Mutating a minibinder against an ArsR family regulator

The target is an ArsR family transcriptional regulator from Actinomycetota.

Target sequence: MTEPHELFSALGDRTRLGVLTALARSGPATATELAATIPVTRQAISKHLAALDAVGLVTRHQEGREVRYQFEADALDTVASWATDTAGTWDRRLDRLRRSLE

Starting binder: SSERDREIAEKLERLREAARRGTLDRDDAVRTLEEVLELAPDDPIARFLHRIGAIAAGDDGQRSQFPSVVENVLDFERAITQ

Predicted starting complex, target first:
Amino acid sequence: MTEPHELFSALGDRTRLGVLTALARSGPATATELAATIPVTRQAISKHLAALDAVGLVTRHQEGREVRYQFEADALDTVASWATDTAGTWDRRLDRLRRSLE
Amino acid sequence: SSERDREIAEKLERLREAARRGTLDRDDAVRTLEEVLELAPDDPIARFLHRIGAIAAGDDGQRSQFPSVVENVLDFERAITQ
Repeated sequence: MTEPHELFSALGDRTRLGVLTALARSGPATATELAATIPVTRQAISKHLAALDAVGLVTRHQEGREVRYQFEADALDTVASWATDTAGTWDRRLDRLRRSLE
Repeated sequence: SSERDREIAEKLERLREAARRGTLDRDDAVRTLEEVLELAPDDPIARFLHRIGAIAAGDDGQRSQFPSVVENVLDFERAITQ
């Protein structure tokens, strides 16, 4: 279950979003493979991946002795829906009111 | 249509530029995102940032982080689209 501060922390780091971008463009990868193309240490890559995994923007998969990380295609919708459901009754009421006033 | 898509892109770029310059106001950003959602109700990036802006209203720390999140997410979107 993702807390708001975890989400803001995960998305507030430019390098971490660079890791996410690499996964989104190139497909599943290991931390070693990402470190070959992103100018940070493999340890830093692993920490970024853990933070992204914690909020559901990537998933990790064990494939033999390797761990691969994959960007989730609808991850932003999933995360947004969770945040909406947690606090979203008020937002839905406001949306109905806005539509009715046109 | 290409005119609708162009208007959406201009609105999002305005947010991205304001965030980069350090001049992004949360209330202005939320209003702009609502305009994007009127044009494209299913836009996942706009839906996400709109919700993040609402969450940020309730916490000074998250309010201060909101511009970085806006810039980073919009940079991500640009990087993964044609």

All structures and effects on binding described here are computed predictions, not measurements.

1. What does Ile52Val+Val69Ile do to the starting binder, the first template for mutation? Binder Ile52, in helix 3, touches target Leu7 and Phe8, while Val69, in helix 4, touches target Phe8 and Leu11. Predicted affinity falls sharply, and the template stays. No reliable binding mode emerges. This hydrophobic patch may be sensitive to shape, but neither mutation can be blamed alone.

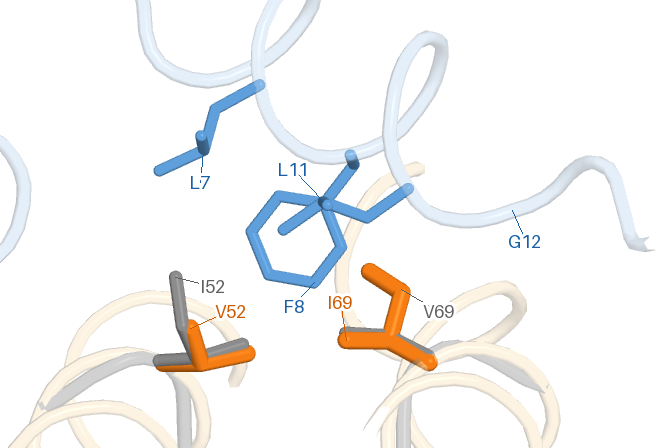
Ile52Val+Val69Ile overlaid on the template's pose near target Leu7, Phe8 and Leu11, with old side chains gray, new ones orange and target residues blue. Dashes in these pictures mark polar contacts in a single prediction; the text follows the consensus of the predictions, so the two can differ.

2. How does Phe66His fare, given that binder Phe66 only grazes target Phe8? The variant is expected to be a much weaker binder and is dropped. Its placement on the target is uncertain. So marginal a contact explains little, though the nonpolar ring might support the binder's own fold.

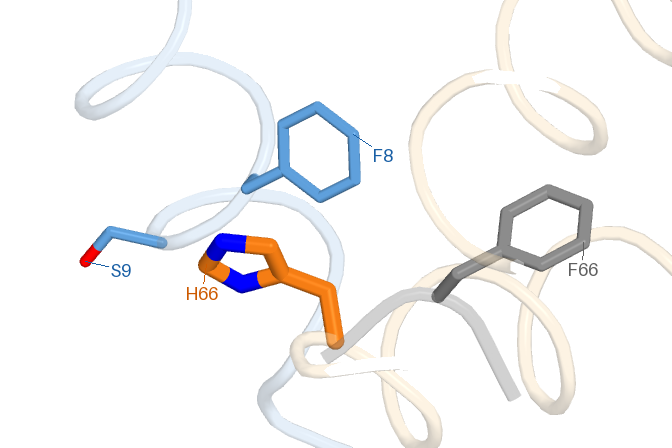
Phe66His overlaid on the template's pose, beside target Phe8 and Ser9.

3. What follows from Phe48Leu in helix 3, where the binder's ring lies against target Leu11, Leu76 and Ala80? Predicted affinity rises, and this becomes the template. Leu48 keeps the Leu11 contact as the binder shifts. Binder Val73 now reaches target Leu11 and binder Asn72 meets target Arg14, although the Asn72 hydrogen bond to target Gly12 and the binder Asp75 salt bridge to Arg14 are lost. A smaller hydrophobic side chain may let the helices settle better.

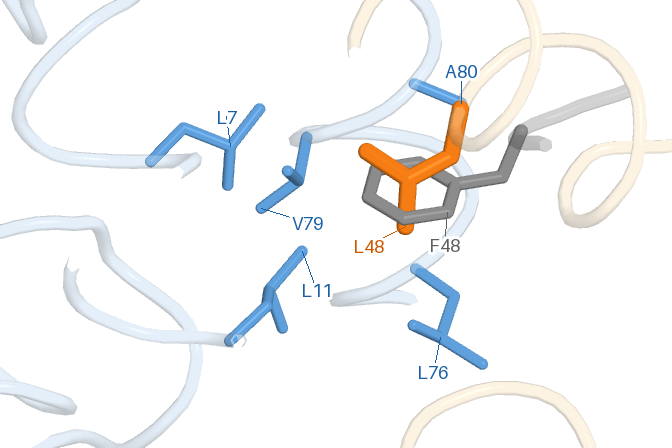
Phe48Leu among target Leu11, Leu76 and Ala80.

4. What is the effect of Asn72Met? Binder Asn72, in helix 4, hydrogen-bonds to the backbone of target Leu11 and rests against target Arg14. The mutation is predicted to destabilize the complex greatly and is discarded. No dependable arrangement is found, plausibly because methionine cannot replace the amide's hydrogen bond.

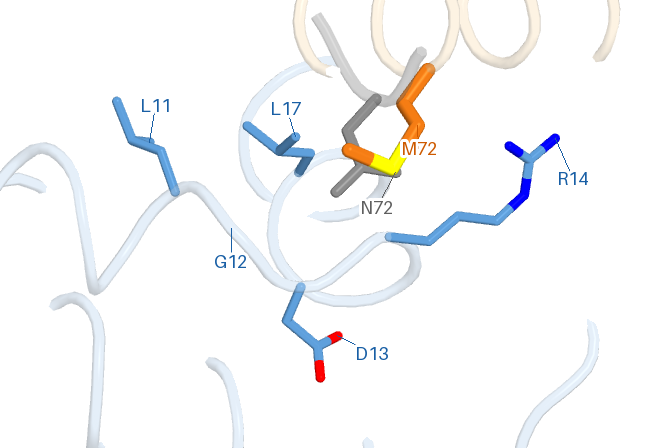
Asn72Met beside target Leu11, Gly12 and Arg14.

5. What happens with Gln62Tyr in helix 4, where the binder's glutamine hydrogen-bonds to target His5 and touches Phe8? The mutation is expected to enhance affinity and joins the template. The binder shifts, and its Ala56 leaves Phe8, but Tyr62 lies against target Pro4, His5 and Phe8 and hydrogen-bonds to the His5 backbone. Tyrosine probably covers more surface while still offering a polar group.

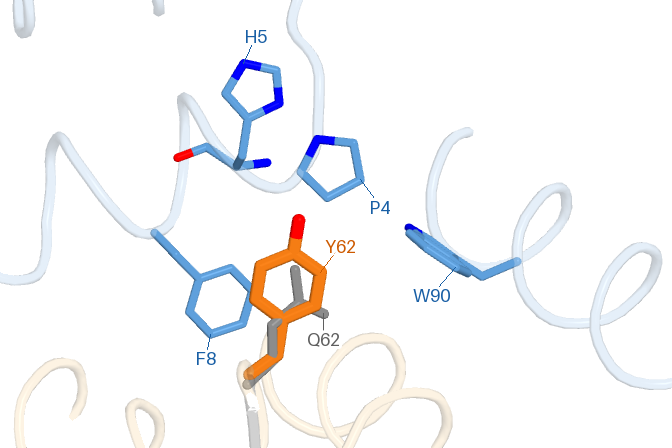
Gln62Tyr near target Pro4, His5 and Phe8, with the previous binder overlaid on the new pose.

6. How does the charge reversal Glu71Lys play out, when binder Glu71 forms a salt bridge with target Arg14? Predicted affinity is about the same, and the template keeps glutamate. Lys71 puts a positive charge near Arg14, so this pairing seems to matter little, perhaps because water screens it.

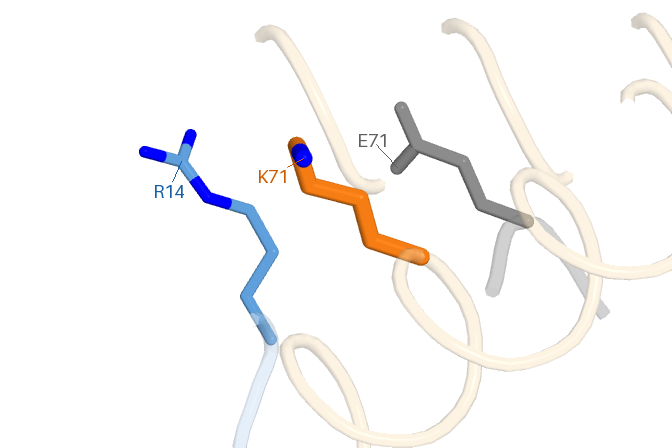
Glu71Lys beside target Arg14.

7. What does Phe76Met do? Binder Phe76, in helix 4, nestles among target Leu17, Leu20, Thr21, Ala24 and Phe71. The mutation is expected to reduce affinity and is not kept. Met76 reaches only target Leu20 and Leu76. Although binder Pro44 and Ile80 gain contacts, a flexible chain probably fills this pocket less well than a broad ring.

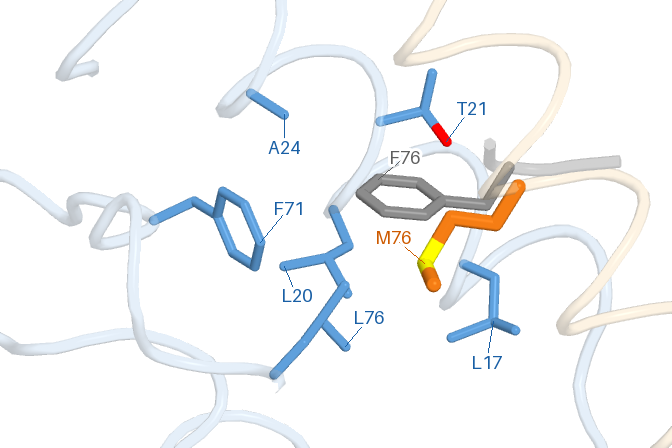
Phe76Met among target Leu17, Leu20, Thr21, Ala24, Phe71 and Leu76.

8. What comes of Ile55Thr in helix 3, where the binder's isoleucine touches target Pro4 and Phe8? Predicted affinity falls, so Ile55 stays. Threonine touches the same residues, and binder Arg51 gains contact with target Ala80. A smaller, more polar side chain likely suits this nonpolar surface less well.

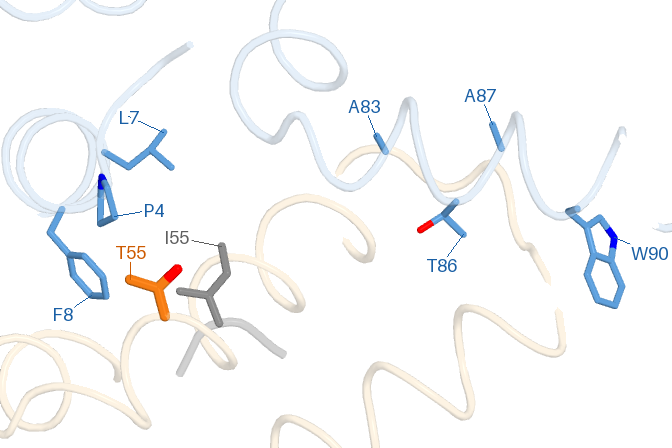
Ile55Thr near target Pro4, Leu7 and Phe8.

9. How does the complex respond to Arg51Thr, given that binder Arg51, in helix 3, leans on target Ala83? The mutation is predicted to destabilize it severely and is set aside. The variant cannot be placed with confidence. Threonine may lack the reach or the charged tip that this position needs.

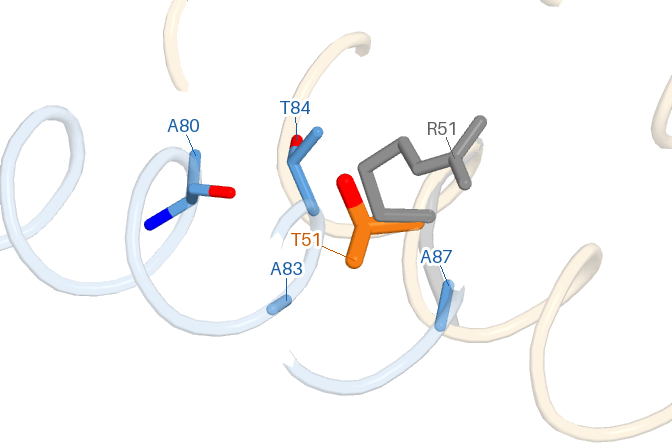
Arg51Thr overlaid on the template's pose, near target Ala80, Ala83 and Thr84.

10. What about Arg51Leu, at the same contact with target Ala83? Predicted affinity falls steeply, and arginine remains. Leu51 touches target Ala83 and Ala87, but binder Leu48 loses target Ala80, and binder Tyr62 loses target Pro4 and its bond to the His5 backbone. Together, the two replacements suggest that arginine's length and polar end help seat the binder.

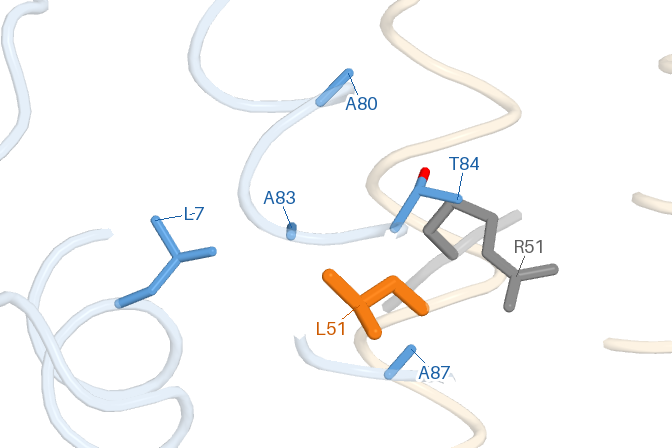
Arg51Leu near target Ala80, Ala83 and Ala87.

11. Where does Leu48Asn+Tyr62Gly lead? In the template, binder Leu48 touches target Leu11 and Ala80, and binder Tyr62 covers target Pro4, His5 and Phe8. This variant is expected to be a far weaker binder and is not carried forward. It has no convincing binding mode. Both mutations remove nonpolar surface, a likely cause, but their effects cannot be separated.

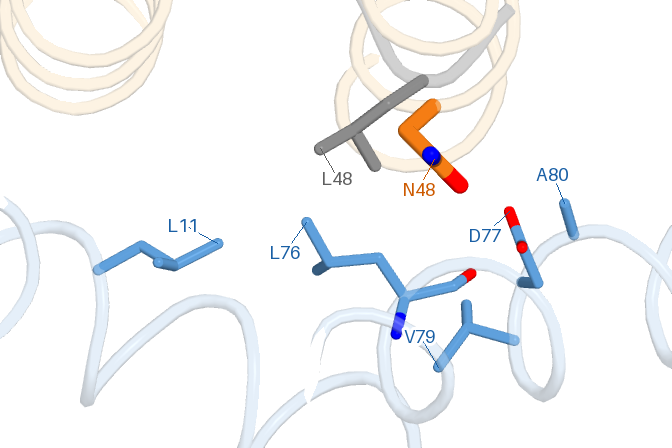
Leu48Asn among target Leu11, Leu76 and Ala80.

12. What does Arg47Met+Leu48Phe do to helix 3? Binder Arg47 forms a salt bridge with target Asp77 and a hydrogen bond with Ser81, while binder Leu48 touches target Leu11 and Ala80. The pair is expected to reduce affinity greatly, leaving the template unchanged. Met47 makes no lasting contact, Phe48 meets target Leu11 and Val79, and binder Asn72 gains target Leu17. The lost polar links may add to the cost of phenylalanine seen in step 3.

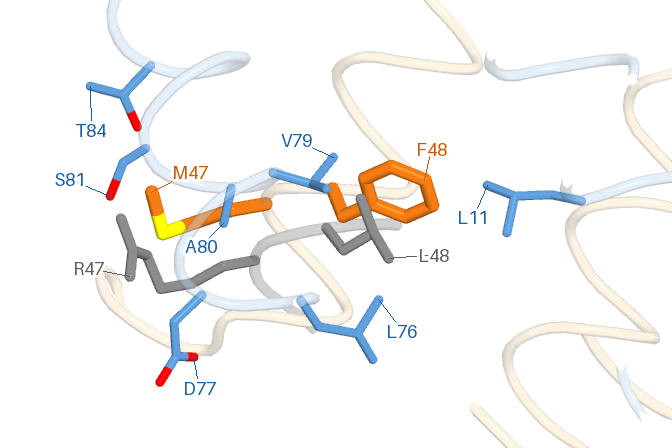
Arg47Met+Leu48Phe near target Leu11, Asp77, Val79 and Ser81.

13. How does Gln65Tyr fare in helix 4, where the binder's glutamine rests on target Phe8? A weaker binder is expected, so Gln65 stays. Tyr65 still touches Phe8, and binder Ile45 and Phe76 both gain contact with target Leu76. These contacts do not explain the decline.

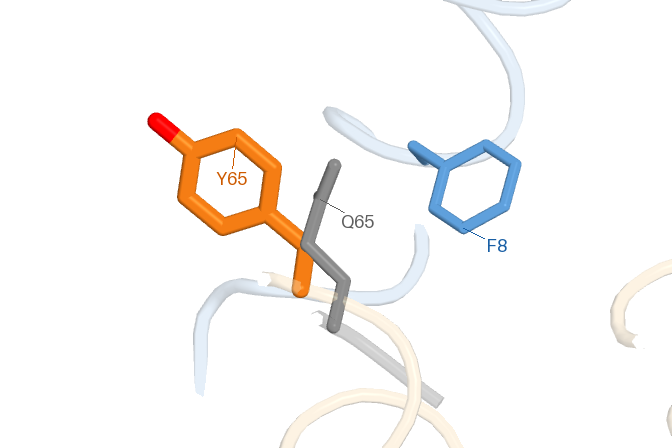
Gln65Tyr beside target Phe8.

14. What results from Ile52Leu+Asp60Pro? Binder Ile52 touches target Leu7 and Phe8, while binder Asp60, in helix 4, has no persistent target contact. The pair is predicted to stabilize the complex, and both mutations enter the template. Leu52 keeps the same partners and Pro60 gains none, while binder Pro44 and Phe66 settle against target Asp77 and Phe8, respectively. Leucine may fit better, or proline may stiffen the start of its helix; neither is tested alone.

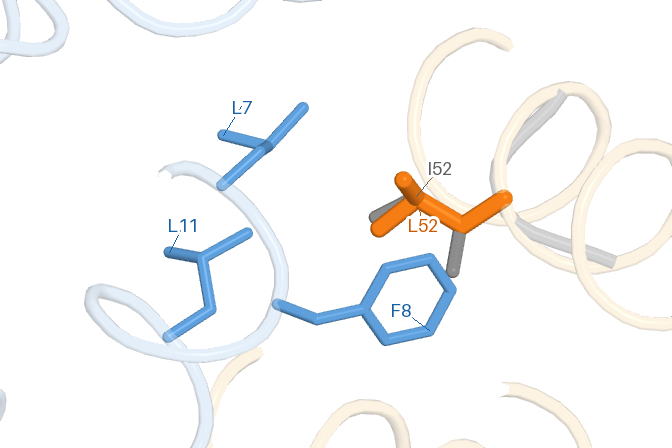
Ile52Leu near target Leu7, Phe8 and Leu11, with the previous binder overlaid on the new pose.

15. What does Ala54Arg do at a helix 3 position with no regular target partner? Predicted affinity is essentially unchanged, and the template stands. Arg54 finds no partner either, which may explain the result. Elsewhere, binder Asn72 gains target Leu17 and binder Ile55 loses target Phe8.

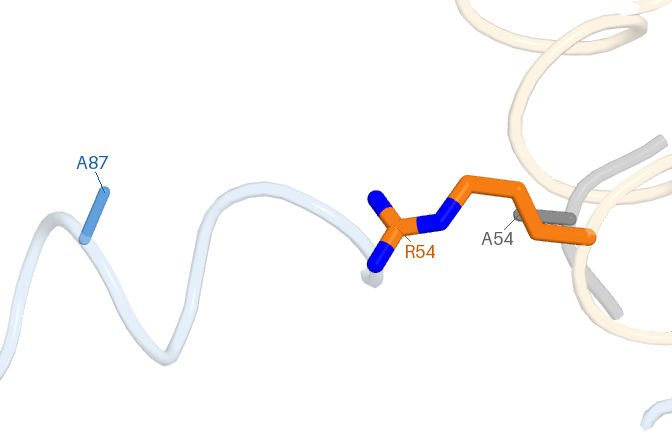
Ala54Arg with target Ala87.

16. What is the effect of Asp43His, at a binder loop residue that makes no consistent contact with the target? The mutation is expected to leave affinity about level and is not adopted. His43 also stays unengaged, and a hydrogen bond from binder Arg47 to target Ser81 appears without evident benefit.

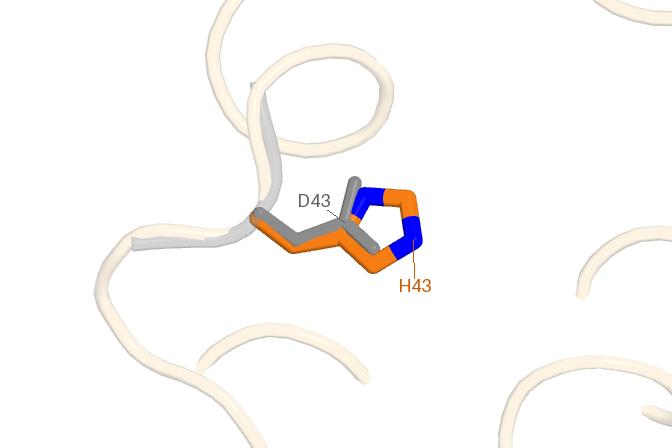
Asp43His with the previous binder overlaid on the new pose and no target residue near enough to draw.

The best design is the template from step 14, carrying Phe48Leu+Ile52Leu+Asp60Pro+Gln62Tyr. It is expected to be a much stronger binder than the starting design, and its interface is predicted with confidence.

Final binder: SSERDREIAEKLERLREAARRGTLDRDDAVRTLEEVLELAPDDPIARLLHRLGAIAAGDPGYRSQFPSVVENVLDFERAITQ

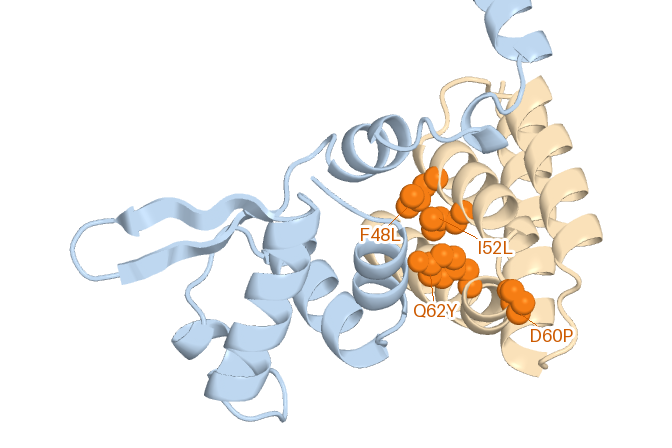
The final complex, with the target pale blue, the binder pale orange and the mutated side chains as orange spheres.

The predictions favor a binder whose helices 3 and 4 cover the target's hydrophobic Leu7, Phe8 and Leu11 with closely fitting nonpolar side chains, here binder Leu52, Ile55, Phe66, Val69 and Val73. At binder position 48, which ends up against target Val79 and Ala80, they prefer leucine to phenylalanine. Aromatic rings suit both ends of helix 4, with Tyr62 against target Pro4, His5 and Phe8, and Phe76 in the pocket around target Leu20.

They also favor keeping polar anchors on the binder: Asn72 for the backbone of target Leu11 and Gly12, Arg51 for target Ala83 and the Ala80 backbone, and probably Arg47 for target Asp77. Binder positions 43, 54 and 71 tolerate the replacements tried. The changes to avoid, on these predictions, are more polar residues at 55 or 66, shorter uncharged ones at 51, methionine at 72 or 76, tyrosine at 65, and valine at 52 combined with isoleucine at 69.